How can a small helical protein grip a surface where acidic side chains lie beside exposed aromatic rings? Charged groups need partners or water, while rings tend to favor nonpolar cover. This site, on the ferredoxin subunit of the naphthalene 1,2-dioxygenase system, presents both.

Target: MTVLNKKQSFIYETKAWRIVMSWIGVCDAEQVQEDFPFSGNVEGKEIGVYLIDGEYYALEDVCPHAYALLSQGFVEDGKVECPLHEAVFDVKTGQCLHGPGGRNLNRYPVRVFENQIQITFVEETVA

Starting binder: QRKLTREERKILKYGEKFIKSFEYFLKNPGKNDEQSKRRFQQFETYSPEFIKKMIKFLISLIKSQ

The predicted pose of the binder on its target:
């Protein structure tokens, strides 16, 4: 019945399921602009952070097709185009829209806390 | 004044990203930090064909009177 403050979502009953969430600082909010996403390595993962219509989105940053950082590509109308082979993804959903993307992108929950962009990696621990 | 095509907007945006990276290297000579590695990797992503497109577009702007 012990509840860890930052590493559990909402569950009192921890015997079968434990969801662990840790908010991790990525960058200052002003480092993310509509046309200029932020690119960074967060705990060994390449993460891109986007600002679309006043809201922040965090996606895996390595294109599934070949090594290229999506956040270094072309962002327009809520879509990002990979700079290498022009795969296009919807930033809000991570969905591969067309081109040689091969799969959808992983998304990460994002929040702004004290002017810092923070993301979380959802971890499941089966008891 | 005229409305740019998508390809023209794309070329200009990538050009701006290149300039920002050159400015970073000029201000931080010899640095080998995470930001430097990212910006160098950015240059490695762009092909000679893309660089030729950028040059041709800039030339066409100059020639457009």
């Amino acid at each position: 019945m012990t509840v860890l403050n930052k590493k559990q979502s909402f569950i009192y009953e921890t015997k079968a399921w434990r969801i662990v969430m840790s908010w991790i600082g990525v960058c200052d909010a002003e480092q993310v602009q509509e046309d200029f996403p932020f690119s960074g390595n967060v705990e060994g993962k390449e993460i891109g952070v986007y600002l679309i219509d006043g809201e922040y989105y965090a996606l895996e940053d390595v294109c599934p097709h070949a090594y290229a950082l999506l956040s270094q590509g072309f962002v327009e109308d809520g879509k990002v185009e990979c700079p290498l082979h022009e795969a296009v993804f919807d930033v809000k959903t991570g969905q591969c829209l067309h081109g040689p993307g091969g799969r959808n992108l992983n998304r990460y929950p994002v929040r702004v806390f004290e002017n810092q962009i923070q993301i979380t990696f959802v971890e499941e621990t089966v008891a | 004044q005229r409305k740019l095509t998508r390809e023209e907007r794309k070329i200009l945006k990538y050009g701006e990203k290149f300039i920002k990276s050159f400015e970073y290297f000029l201000k931080n000579p010899g640095k080998n930090d995470e930001q430097s590695k990212r910006r160098f990797q950015q240059f490695e992503t762009y092909s000679p064909e893309f660089i030729k497109k950028m040059i041709k577009f800039l030339i066409s702007l100059i020639k457009s009177q």

All structures and effects here come from computation, with no experiment behind them. Edits always name binder residues, and each round starts from the best design so far.

Problem: Binder R9 forms a salt bridge with target E76, and binder E16 lies against target F36. What does R9L/E16R do?

Solution: Predicted affinity falls sharply, and no reliable pose emerges. Leucine cannot pair with E76, a plausible cause, though E16R may contribute.

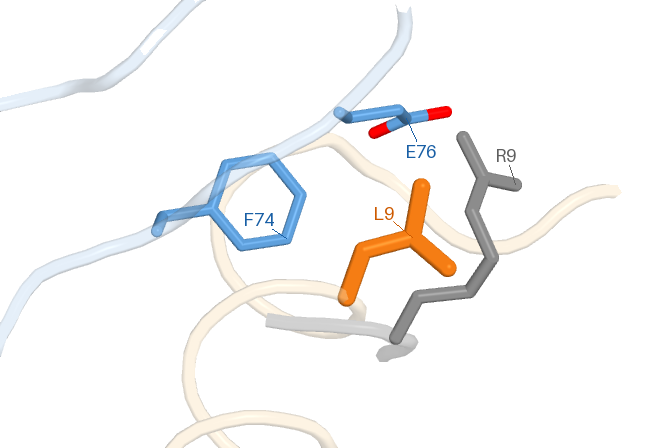
R9L near target F74 and E76, with the old side chain gray, the new one orange and target residues blue. Dashes in these pictures mark polar contacts in a single prediction; the discussion ignores those that don't recur across predictions.

Problem: Binder R6 touches target F74 and pairs with E81, while binder T45 meets target P83 and L84. How does R6K/T45I fare?

Solution: It ranks lower. The lysine keeps only the salt bridge, the isoleucine touches only P83, and binder Y14 loses P83. Thinner nonpolar contact may be the cost.

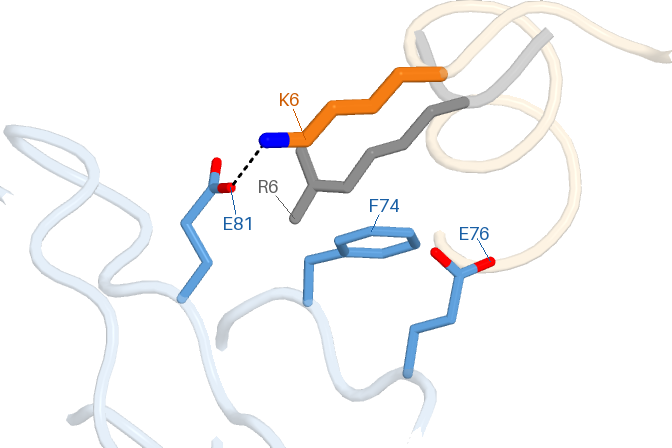
R6K beside target F74, E76 and E81.

Problem: Binder K10 pairs with target E81 and E86, binder K13 pairs with target D35, and both touch target F74. What follows from K10Y/K13Y?

Solution: The modelled interface deteriorates badly, leaving no trustworthy pose. Tyrosines offer these carboxylates no positive charge, but either edit could be responsible.

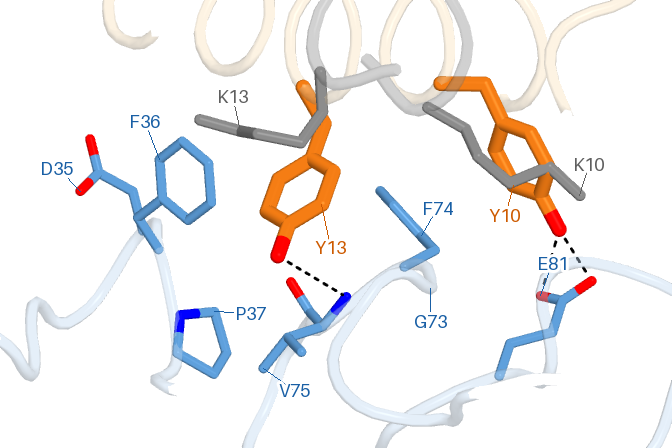
K10Y and K13Y near target D35, F36, F74 and E81.

Problem: Binder Q42 rests against target Q72, R6 against target F74 and E81, and T45 against target P83 and L84. Where does R6K/Q42F/T45Y rank?

Solution: Lower. Y45 reaches target A68, Q72 and P83 and hydrogen-bonds to the L69 backbone, but misses L84. F42 finds no lasting partner and binder Y14 loses P83, losses that may outweigh the gains.

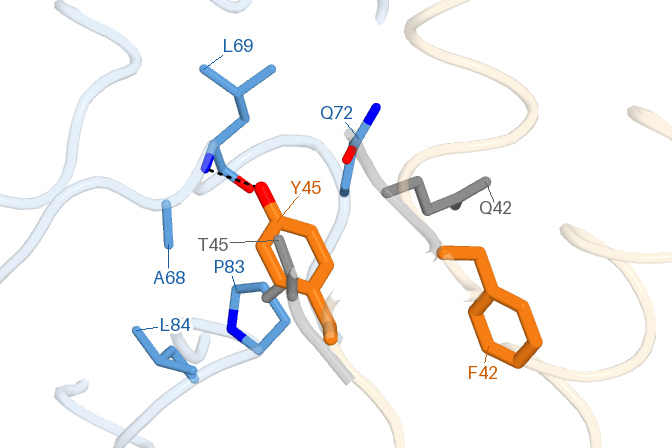
Q42F and T45Y near target A68, L69, Q72, P83 and L84.

Problem: Binder K17 touches target F36 and Q72, Q41 touches target Y67, and Q42 touches target Q72. What about K17N/Q41K/Q42F?

Solution: The set is predicted to impair binding. N17 retains only F36, F42 lies against Q72, and K41 adds a hydrogen bond to the Y67 backbone. These contacts do not readily explain the decline.

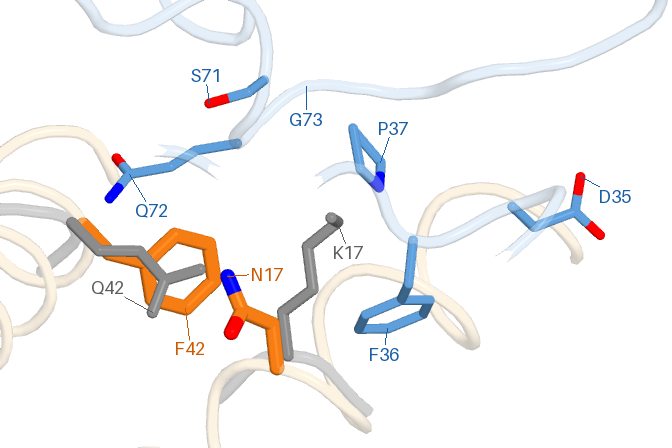
K17N and Q42F near target F36 and Q72.

Problem: Binder Y46 touches target P83 and hydrogen-bonds to the target Q72 backbone. With K17 again on target F36 and Q72, and Q42 on Q72, what does K17N/Q42F/Y46F do?

Solution: Predicted affinity rises, and all three edits carry forward. F42 covers Q72, F46 keeps P83, and N17 only grazes F36. Binder R9 gains target F74, and binder K13 trades its D35 salt bridge for a backbone hydrogen bond. Phenylalanine at 46 may be easier to bury than tyrosine, but the round does not isolate it.

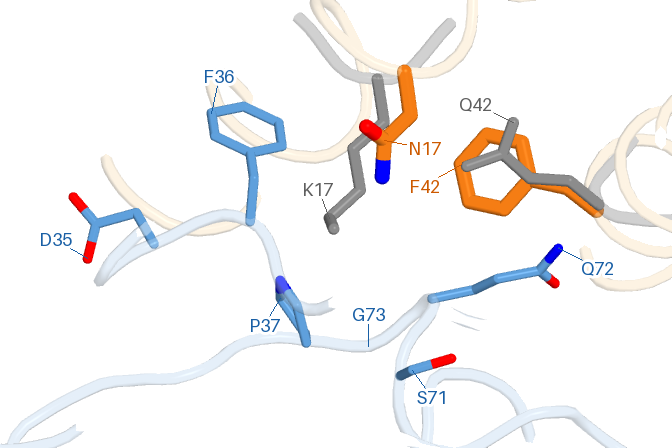
K17N and Q42F beside target D35, F36 and Q72.

Problem: Binder R6 still contacts target F74 and E81, and E16 contacts target F36. How does R6K/E16K compare?

Solution: It ranks far lower. The binder shifts, with K6 merely brushing target E86 and K16 lacking a stable partner. Binder K13 and Q41 also lose contacts. The displacement probably matters, though its cause is unclear.

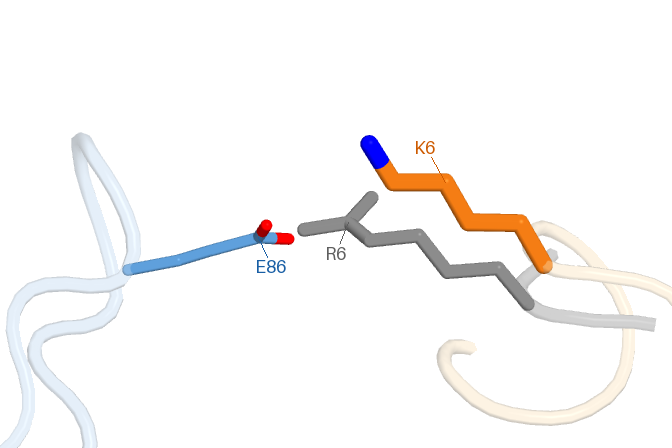
R6K near target E86, with the old binder laid onto the new pose.

Problem: Binder K10 touches target F74 and pairs with E81 and E86, while binder E34 has no consistent partner. What comes of K10F/E34Q?

Solution: Predicted affinity is much lower, with no dependable pose. Since E34 contributes no steady contact, suspicion falls on replacing the cation between the target glutamates with an uncharged ring.

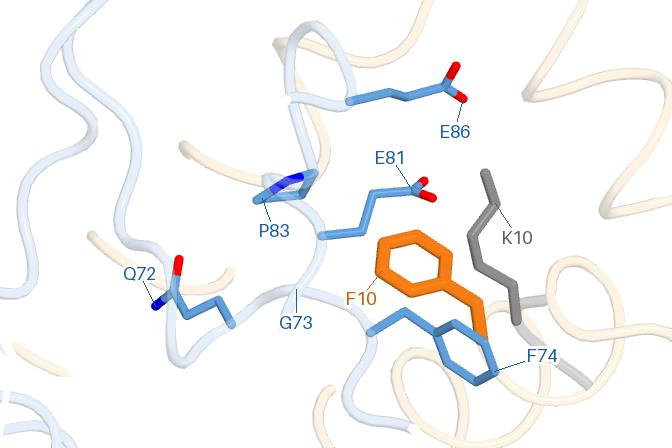
K10F near target F74, E81 and E86, with the variant laid onto the earlier design's pose.

Problem: Binder K13 touches target F36 and F74 and hydrogen-bonds to the D35 backbone, while T45 meets target P83 and L84. What does K13L/T45Y bring?

Solution: The modelled interface improves, and both edits are kept. L13 nestles against D35, F36 and F74, a largely aromatic patch that should suit leucine. Y45 spans target A68, Q72, P83 and L84, hydrogen-bonding to Q72 and the L69 backbone, although binder F46 loses P83. Y45 engages more fully than in round 4, so its value may depend on its neighbors.

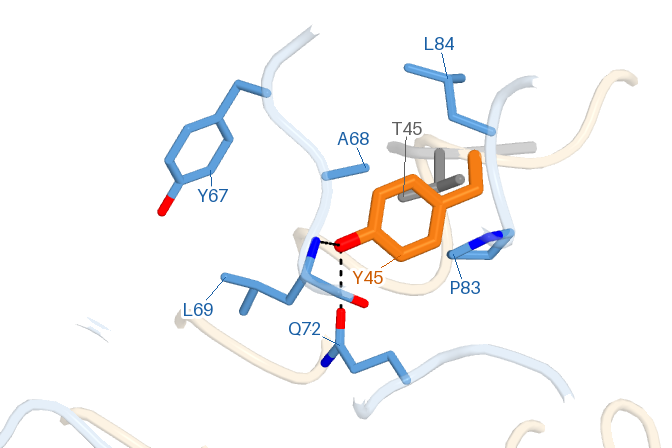
T45Y among target A68, L69, Q72, P83 and L84.

Problem: Binder R6 contacts target F74 and E81, whereas S60, in the third helix, has no regular target contact. What is the effect of R6K/S60E?

Solution: Predicted affinity is essentially unchanged, and neither edit is retained. K6 keeps both partners, E60 finds none, and binder Y14 loses target P83. Lysine can apparently substitute here, so R6K alone is unlikely to explain the earlier declines.

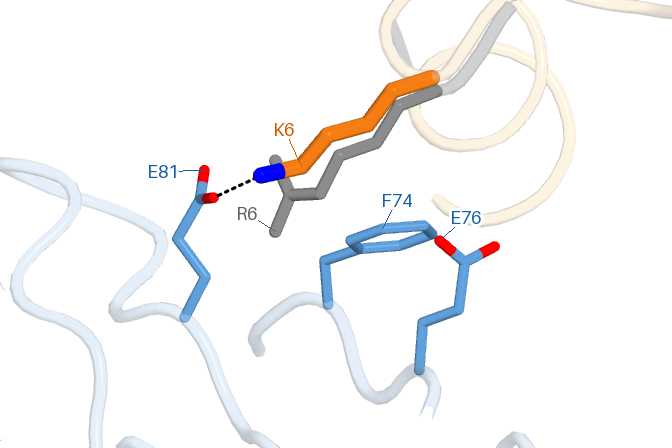
R6K next to target F74, E76 and E81.

Problem: Binder R38 pairs with target E46, touches S39 and G40, and hydrogen-bonds to S39 and, through a backbone bond, Q72. Binder R6 meets target F74 and E81. How does R6H/R38L fare?

Solution: It ranks much lower, and the binder cannot be placed reliably. Leucine cannot reproduce arginine's polar network and histidine is mostly neutral, so both edits may weaken charge pairing.

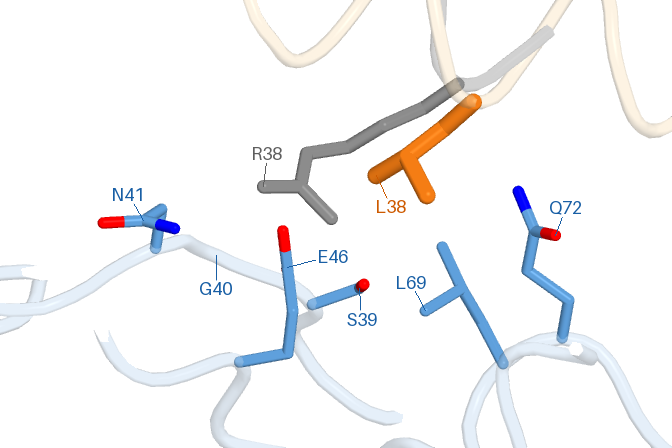
R38L near target S39, G40, E46 and Q72, with the variant laid onto the earlier design's pose.

Problem: Binder R9 touches target F74 and pairs with E76, and binder F42 covers target Q72. What happens with R9E/F42K?

Solution: Predicted affinity falls steeply, without a credible pose. Glutamate would probably repel E76, consistent with round 1, although the loss of the F42 ring may also count.

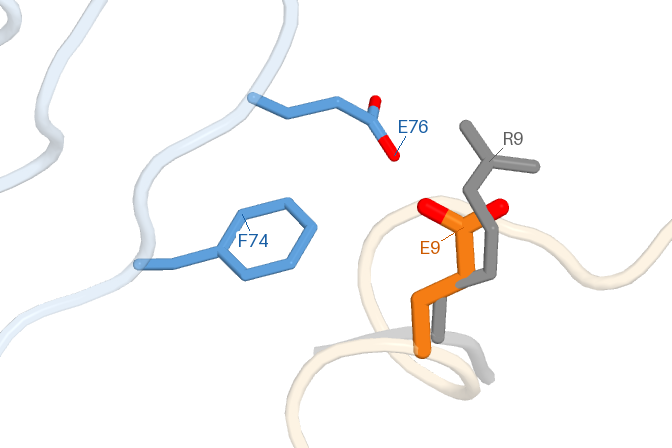
R9E near target F74 and E76, with the variant laid onto the earlier design's pose.

Problem: Binder R6 and K10 share target F74 and E81, K10 also reaches E86, and binder E16 touches target F36. Where does R6E/K10M/E16D land?

Solution: Far lower, with no convincing pose. Removing two cations and adding an acid beside the target's glutamates likely spoils the charge match.

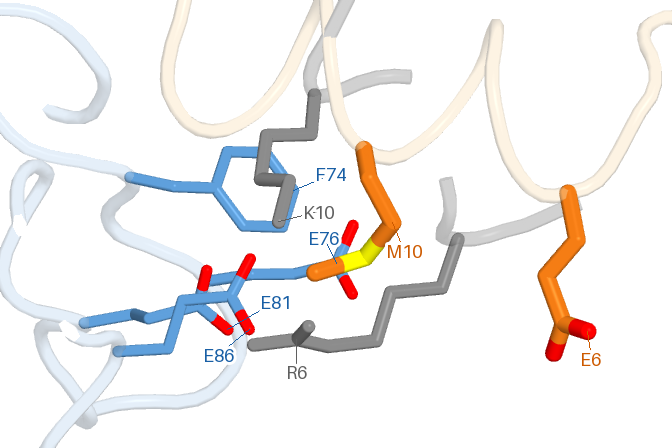
R6E and K10M near target F74, E76, E81 and E86, with the variant laid onto the earlier design's pose.

Problem: Binder Y45 contacts target A68, L69, Q72, P83 and L84, and E16 touches target F36. What does E16T/Y45R do?

Solution: The pair is predicted to impair binding severely. R45 only skims A68 and L84, T16 has no steady partner, and binder L13, Y14 and Q41 lose contacts despite gains elsewhere. Arginine seems a poor replacement for the ring on this uncharged patch.

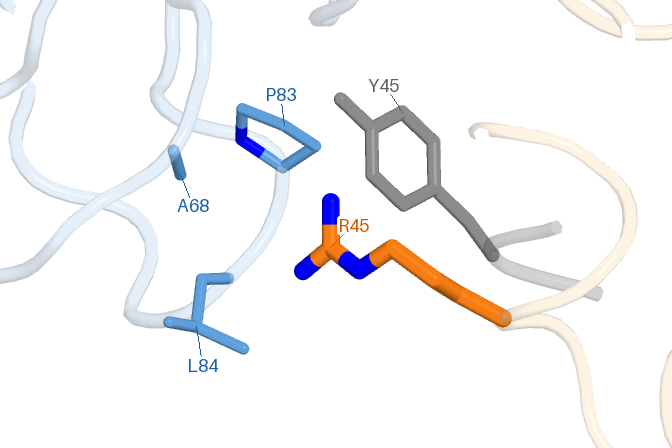
Y45R near target A68, P83 and L84, with the old binder laid onto the new pose.

Problem: Binder K10 meets target F74, E81 and E86, and F42 meets target Q72. How does K10H/F42Y compare?

Solution: The modelled interface deteriorates greatly, and no pose is dependable. Every replacement of K10 tried removes its full positive charge and accompanies this result, which implicates the salt bridges, though none is tested alone.

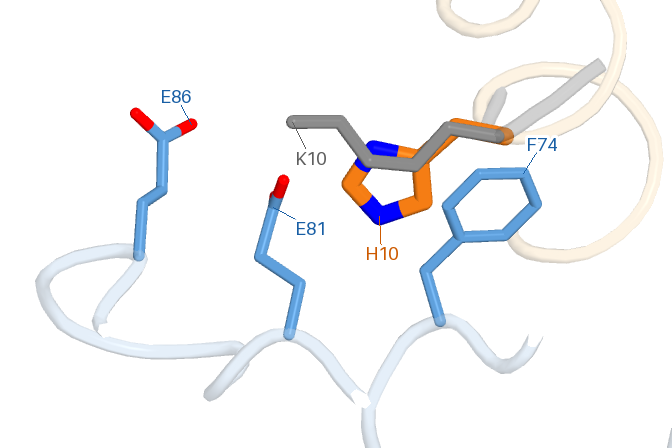
K10H near target F74, E81 and E86, with the variant laid onto the earlier design's pose.

Problem: Binder E16 lies against target F36, and Q41 against target Y67. What follows from E16K/Q41K?

Solution: Predicted affinity is higher, and both edits stay. K16 keeps F36, binder K20 regains it, and K41 touches Y67 and hydrogen-bonds to its backbone. Added positive charge may suit this acidic target. Yet each edit appears earlier in a lower-ranked design, so the benefit seems to depend on context.

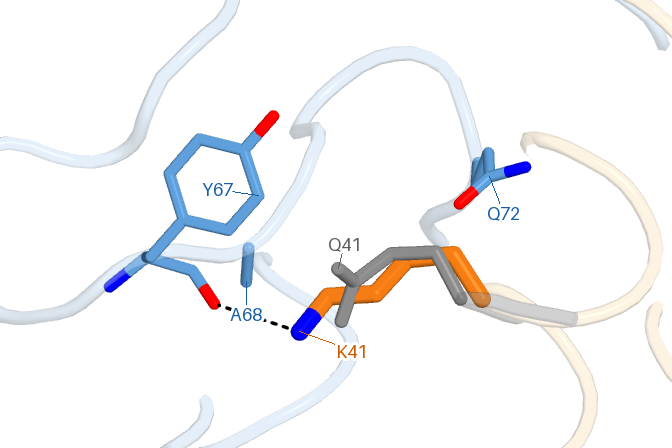
Q41K beside target Y67, A68 and Q72.

This last design is the best overall. Carrying K13L/E16K/K17N/Q41K/Q42F/T45Y/Y46F, it ranks far higher than the start and has a confidently predicted interface.

Final binder: QRKLTREERKILLYGKNFIKSFEYFLKNPGKNDEQSKRRFKFFEYFSPEFIKKMIKFLISLIKSQ

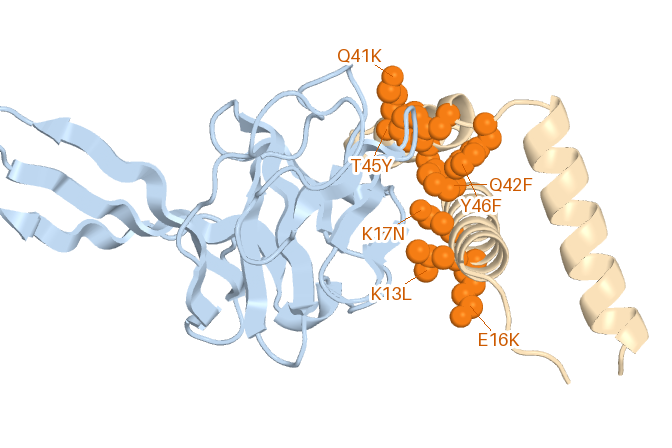
The final complex, with the target pale blue, the binder pale orange and side chains that differ from the start as orange spheres.

What does this target want? The predictions favor cations at binder positions 6, 9 and 10, facing target E76, E81 and E86 around F74, and R38 facing target E46 and S39. Binder L13 and Y14 supply nonpolar cover for F74, while K16, N17 and K20 line target F36. On the second helix, the favored combination is K41 at target Y67, F42 on target Q72 and Y45 across the target loops bearing A68 and P83, followed by F46, which ends with no steady target contact.

The predictions disfavor neutral or acidic replacements at binder positions 6, 9, 10 and 38, and arginine at 45. Because every round combines edits, these preferences are inferences, best tested with the neighboring residues in place.